# Redesigning a minibinder against a bacterial restriction endonuclease domain

The target is a restriction endonuclease domain-containing protein from unclassified bacteria.

Target sequence: MRLVRAARSQYAASGYTRIFADLPGERPPRSLHLPGFSPSRPDLTGRDPANRLLVVEVETCDTLDLEETARQWQLFRAYADNCGGEFHLVVPEECRDRATEILDRLSLRVDRLLSFPLAEA

Starting binder: MFLDRLERRIERALATMEAQGHPRLAEYRETYREFRRHRRRGGHTAHDLIASMSAEERSRLARLLVAVIAAEPDDEDDDDLVDMINALQ

Here is the predicted structure of the unmutated complex.
């Protein structure tokens, strides 16, 4: 939840619009459907200044190694490619290297990998 | 009719994709030509159109419709497109 809020704030400050975030009191993003994949809801979507789609997934260090997480990343990468948009991944700073290792193992490209310190620094 | 509205929606989205430099524009234009050929050959309803298409043609059309939603979001019409995307699978 804190990382979703931090990411949302950074995207809003960077000029992204139509931001939907899975946060209390906000409209969550729609579940994304693509042929050949099970549907899933990303943590955040938005539009860049050129009105291109942004799909964002936020992980905790505990979720990085889950099979479901890998399936979601693969869906969101393929969805972004299908739609001419971008897929960004957000992780806690302390597990950024682990996230990079997993992306490499999956041969999965993200357009941006963001990390934020945990709230208790 | 639904298929007529769908054509207009796809055409608007293709224009948006062109303006944005969408990397798959040529692919989606060809998919749209496929869809129109099936309509000309007697696809009067969405059901009949889908029944006339191969699995590969259905997959290509579904991917185009996903891109249409992304290019031209429309809260009221998008549920119909999602229903069609699911029916193509």
């Amino acid at each position: 939840m804190r990382l979703v809020r931090a990411a949302r704030s950074q995207y809003a400050a960077s000029g992204y619009t139509r931001i939907f975030a899975d946060l209390p009191g906000e409209r969550p993003p729609r579940s994304l459907h693509l042929p050949g994949f099970s549907p899933s809801r990303p943590d955040l979507t938005g539009r860049d200044p050129a009105n291109r789609l942004l799909v964002v997934e936020v992980e905790t260090c505990d979720t990085l190694d889950l099979e479901e997480t890998a399936r979601q990343w693969q869906l969101f990468r393929a969805y972004a490619d299908n739609c001419g948009g971008e897929f960004h991944l957000v992780v806690p700073e302390e597990c950024r290297d682990r996230a990079t290792e997993i992306l490499d193992r999956l041969s999965l490209r993200v357009d941006r990998l963001l990390s934020f310190p945990l709230a208790e620094a | 009719m639904f298929l007529d509205r769908l054509e207009r929606r796809i055409e608007r989205a293709l224009a948006t994709m062109e303006a944005q430099g969408h990397p798959r524009l040529a692919e989606y234009r060809e998919t749209y030509r496929e869809f129109r050929r099936h309509r000309r050959r007697g696809g009067h309803t969405a059901h009949d159109l889908i029944a006339s298409m191969s699995a590969e043609e259905r997959s290509r059309l579904a991917r185009l419709l996903v891109a249409v939603i992304a290019a031209e979001p429309d809260d009221e019409d998008d549920d119909d497109l999602v229903d069609m995307i699911n029916a193509l699978q």

All structures and changes in binding described here are computed predictions, and none has been checked by experiment.

1. The first design applies A62→G/N86→D to the binder, and predicted affinity is higher. Position 62, in helix 4, only grazes target P35 before and after. In helix 5, D86 turns a faint contact with target H33 into a hydrogen bond, plausibly because a carboxylate is a good acceptor. Either swap could be responsible, and both enter the working design.

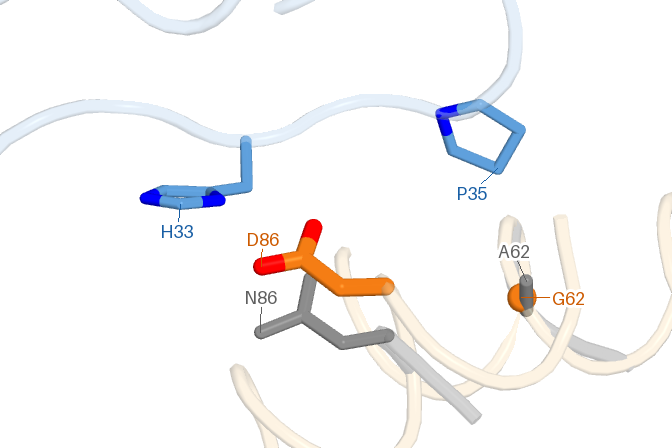
A62→G/N86→D beside target H33 and P35, with old side chains in gray, new ones in orange and target residues in blue. Only one of the repeated predictions is pictured each time, with dashes for its possible hydrogen bonds; the text follows the consensus of the predictions, so the two can differ.

2. With R63→K/V82→E, the predicted effect is negative. In helix 4, lysine preserves arginine's contact with target P35 and its backbone hydrogen bond to target N82. In helix 5, the binder's position 82 trades packing against target H33 for a salt bridge to target R30. An exposed charge pair may be poor compensation, and the design is dropped.

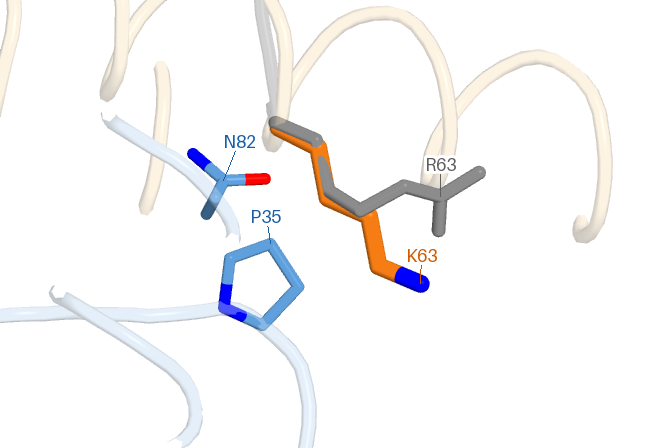
R63→K with target P35 and N82.

3. A67→G leaves predicted binding essentially unchanged. Both residues sit at the edge of contact with target N82 and C83, so this helix 4 methyl group seems to contribute little. The working design keeps alanine.

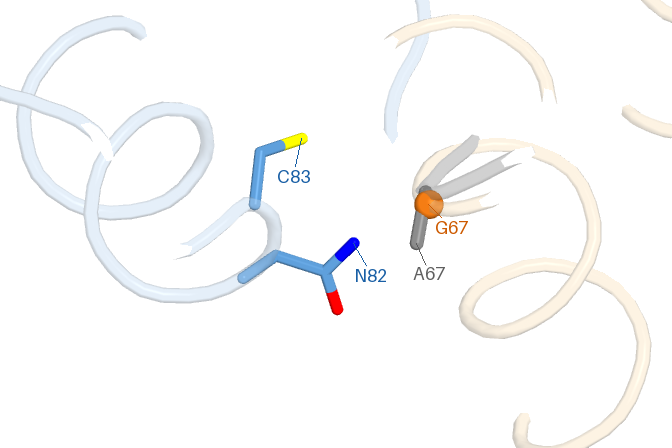
A67→G with target N82 and C83.

4. Predicted binding is reduced by D79→E/Q89→E. Position 79 loses its light touch on target R30, although binder D78 picks up a salt bridge there. At the binder's C-terminus, Q89 had rested against target P35 and hydrogen-bonded to the backbone of target G36. Glutamate holds neither contact, perhaps partly because it lacks the amide donor. Neither swap is kept.

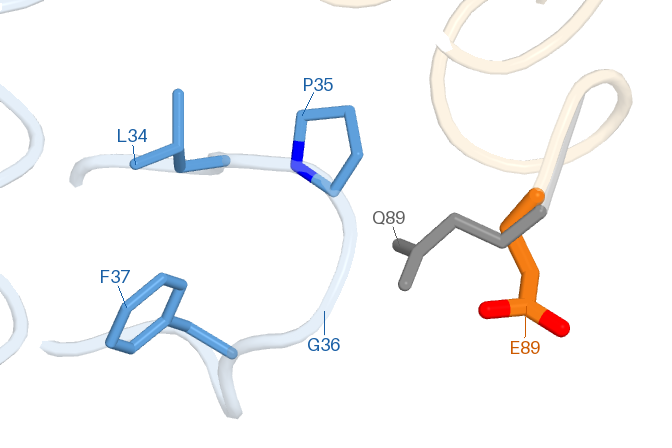
Q89→E with target L34, P35, G36 and F37.

5. V66→K is predicted to be severely damaging. Valine, in helix 4, nestles against target L34 and Y79, whereas the lysine design cannot be placed reliably on the target. A long, charged side chain probably suits this hydrophobic spot badly, so valine stays.

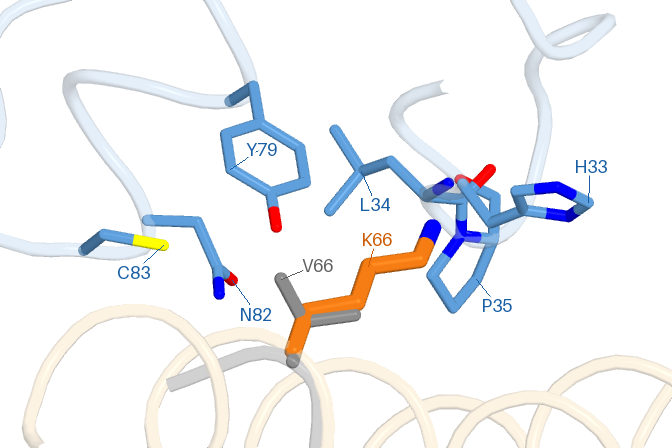
V66→K laid onto the earlier design's pose, with target L34, Y79 and their neighbors.

6. V82→A/Q89→S scores far below the working design. Alanine gives up valine's contact with target H33, and serine gives up glutamine's contacts with target P35 and G36. Both replacements may simply be too short to reach, and both are discarded.

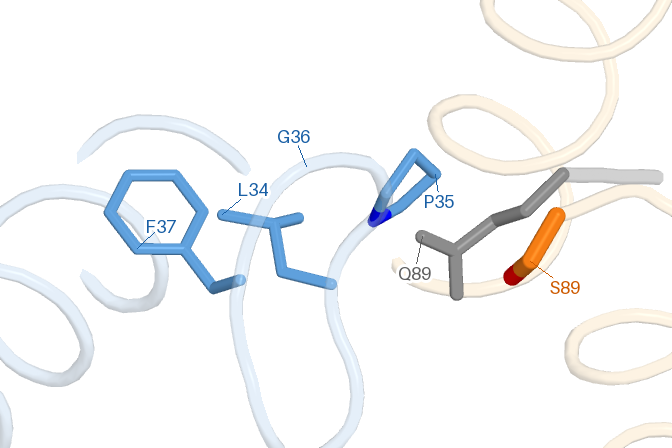
Q89→S with target L34, P35, G36 and F37.

7. For D86→P/Q89→K, predicted affinity is much lower. Proline loses the hydrogen bond to target H33 and may distort helix 5, which would fit binder V82 also leaving that histidine. K89 merely brushes target H33, F37 and P39 in place of glutamine's firmer hold. The working design stands.

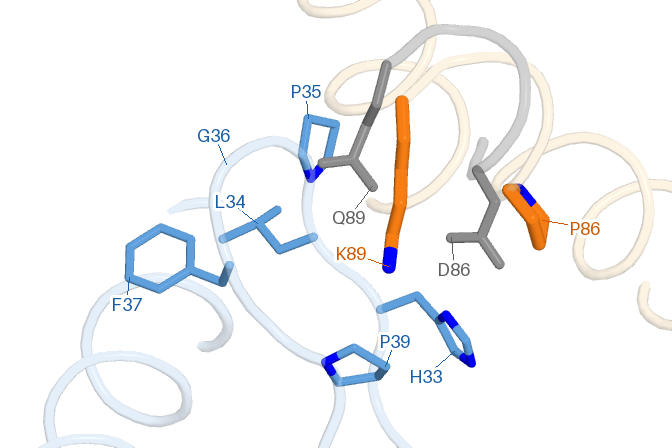
D86→P/Q89→K with target H33, P35, G36, F37 and P39.

8. S59→T is predicted to be advantageous and is carried forward. Threonine adds a methyl group in helix 4 but, like serine, only skims target P35. The contacts do not explain the gain.

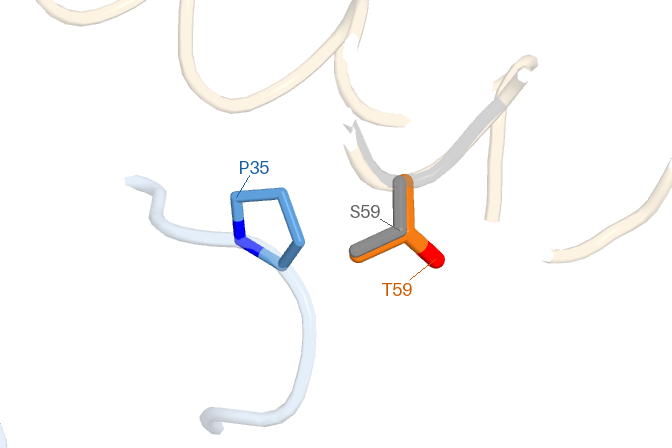
S59→T with target P35.

9. R63→W has a strongly negative predicted effect. Tryptophan retains the backbone hydrogen bond to target N82 and spreads across target L34, P35 and N82, while binder Q89 loses its bond to target G36. The large ring may be hard to accommodate among its present neighbors, though the contacts give no clear cause. Arginine stays in the working design.

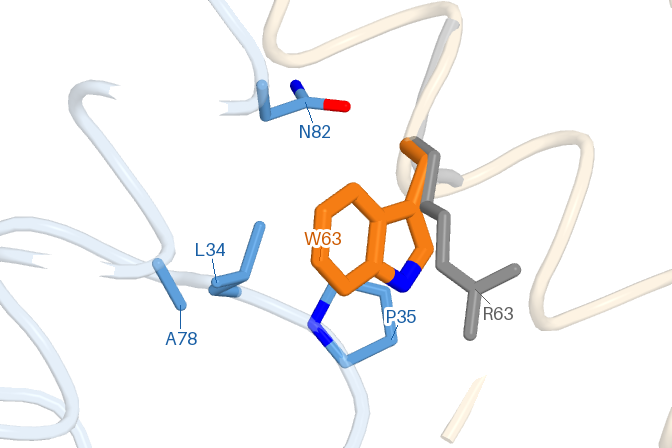
R63→W with target L34, P35, A78 and N82.

10. Predicted binding falls steeply with V66→T/A70→I/D78→Q, and no dependable bound structure emerges. Threonine puts a hydroxyl where valine met target L34 and Y79, isoleucine adds bulk where alanine lay against target C83, and glutamine removes a charge near target R30. Any of these could contribute, and none is retained.

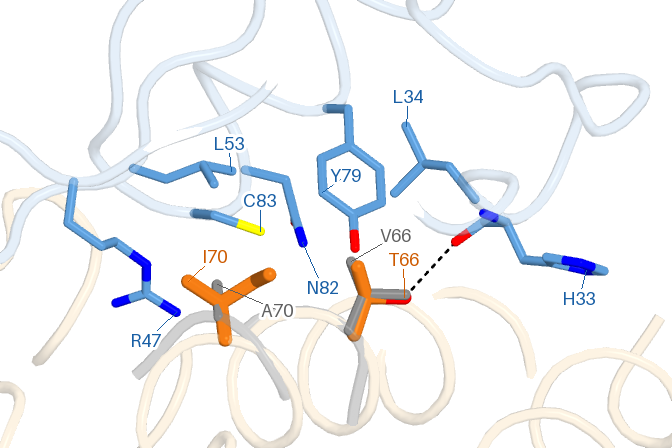
V66→T/A70→I with target L34, R47, Y79, C83 and nearby residues.

11. T59→I/R63→Y is predicted to be very damaging. I59 remains on the fringe of target P35. Y63 covers target L34, P35 and N82 much as tryptophan did and keeps the backbone bond. Extra aromatic contact apparently does not suffice by itself, although isoleucine may share the blame. The pair is set aside.

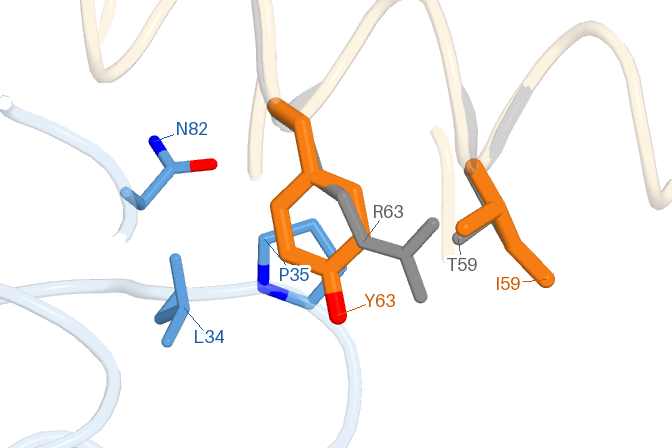
T59→I/R63→Y with target L34, P35 and N82.

12. R63→E/A70→V/Q89→E scores below the working design. E63 keeps the backbone bond to target N82 and meets target P35. V70 extends alanine's contact with target C83 to target L53 and Y79, but binder H22 lets go of target G84. E89 still bonds to target G36 while losing P35. The individual effects cannot be separated, and no swap goes forward.

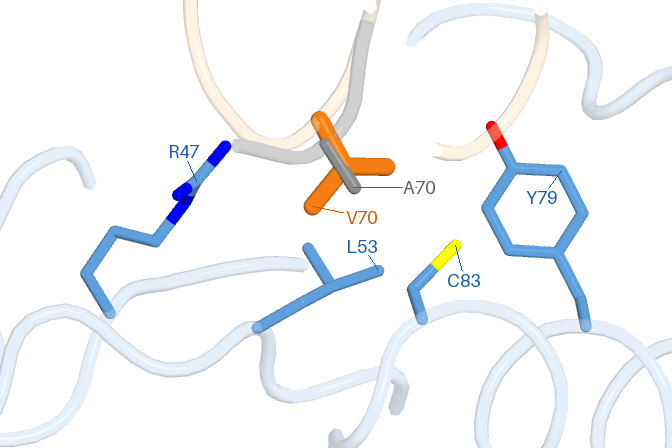
A70→V with target R47, L53, Y79 and C83.

13. A67→Q/I69→L/D86→K brings a large drop in predicted affinity. Q67 presses against target C83, while binder H22 loses its packing with target C83 and G84, suggesting competition for space. Position 69 shifts its marginal contact from target R47 to Y79. K86 lies against target H33 without aspartate's hydrogen bond. The design is dropped.

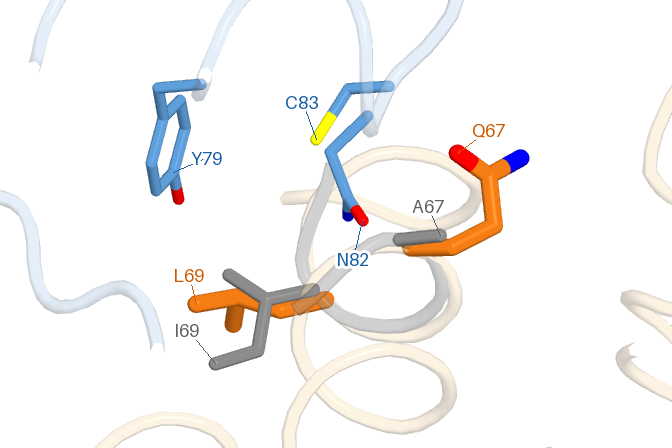
A67→Q/I69→L with target Y79, N82 and C83.

14. With Y28→K/R63→W/P73→G, predicted binding is improved. In helix 2, lysine loses tyrosine's bond to the backbone of target N82 but still hydrogen-bonds to that residue and now lies against it. W63 covers target L34, P35, F37 and N82, keeps its backbone bond and adds a hydrogen bond to the backbone of P35. Loop position 73 stays barely within reach of target R47. Binder D78 takes over from D79 in pairing with target R30, and binder V82 leaves target H33. Since tryptophan alone fared badly, its value seems to depend on context: the slimmer K28 may make room, or G73 may let the binder adjust. All three swaps join the working design.

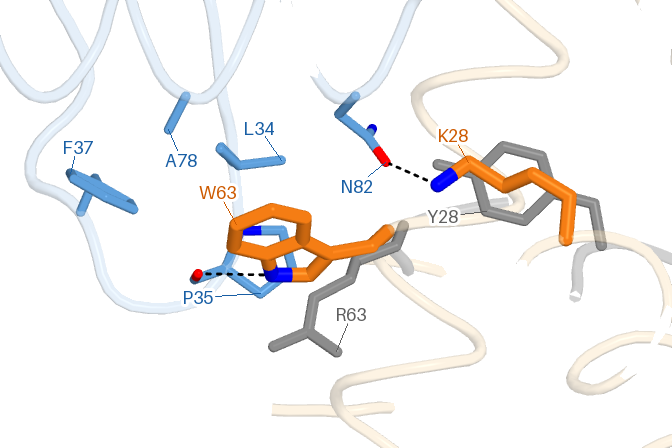
Y28→K/R63→W with target L34, P35, F37, A78 and N82.

15. The predicted effect of K28→A/V66→K is strongly negative, with no trustworthy model of the complex. Alanine removes the side chain that engaged target N82, and lysine again replaces valine beside target L34 and Y79. V66→K did similar harm alone, so this says little about position 28. Both are rejected.

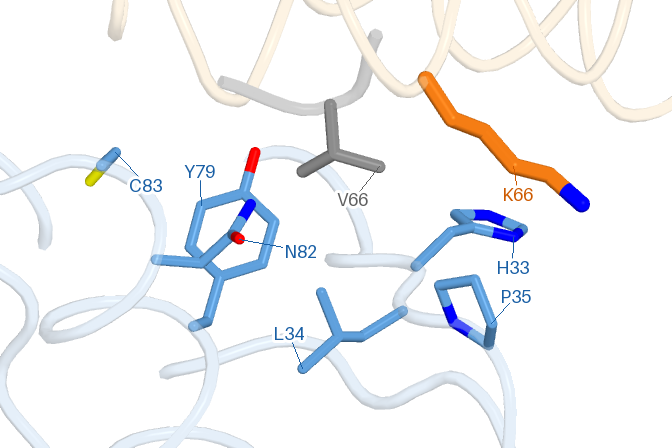
V66→K with target L34, Y79 and their neighbors.

16. A67→L lowers predicted affinity. Alanine now sits snugly against target N82, whereas leucine only grazes target N82 and C83, and binder K28 loses its packing with N82. The larger side chain probably disturbs the local fit, despite new contacts elsewhere with target F20 and P35. Alanine stays.

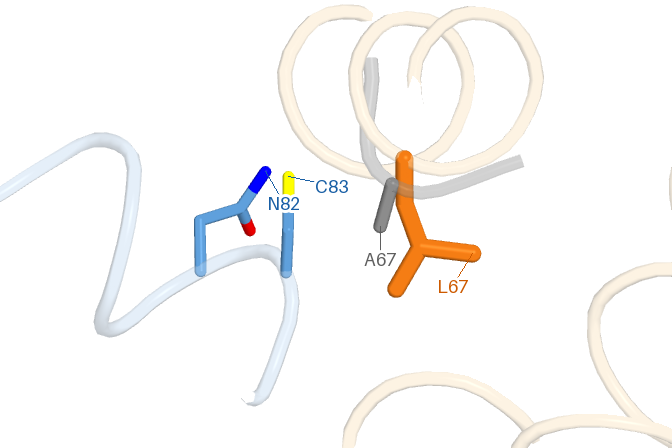
A67→L with target N82 and C83.

The best design overall is design 14, which carries Y28→K/S59→T/A62→G/R63→W/P73→G/N86→D. Its predicted binding is far better than the starting binder's, and its interface is modelled with confidence.

Final binder: MFLDRLERRIERALATMEAQGHPRLAEKRETYREFRRHRRRGGHTAHDLIASMSAEERTRLGWLLVAVIAAEGDDEDDDDLVDMIDALQ

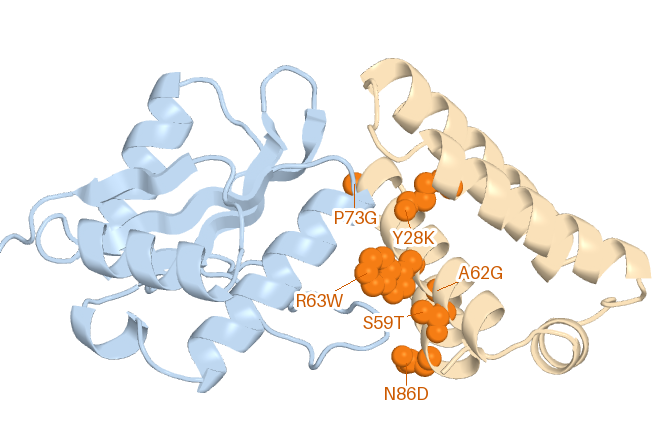
The final complex, with the target in pale blue, the binder in pale orange and side chains that differ from the start as orange spheres.

For this target, the predictions favor a binder whose helix 4 fits closely against target L34, P35, Y79, N82 and C83. Binder position 66 wants a compact hydrophobic residue such as valine, and position 67 a small one, alanine or possibly glycine. Alanine also serves at 70, where the backbone bonds to target R47, though larger residues there were never tested alone. Tryptophan at 63 reaches across to target F37, but is favored only in the company of K28 and G73.

Polar contacts surround this core: binder Q20 bonds to the backbone of target N51, H22 to the backbones of target N82 and G84, and K28 to target N82, while D78 pairs with target R30. The predictions also favor threonine at 59 and lean toward aspartate at 86 and glutamine at 89, although those last two were only changed alongside other swaps and are not among the final model's main contacts. They argue against lysine at 66, bulk at 67, and adding an aromatic ring at 63 without regard to its surroundings.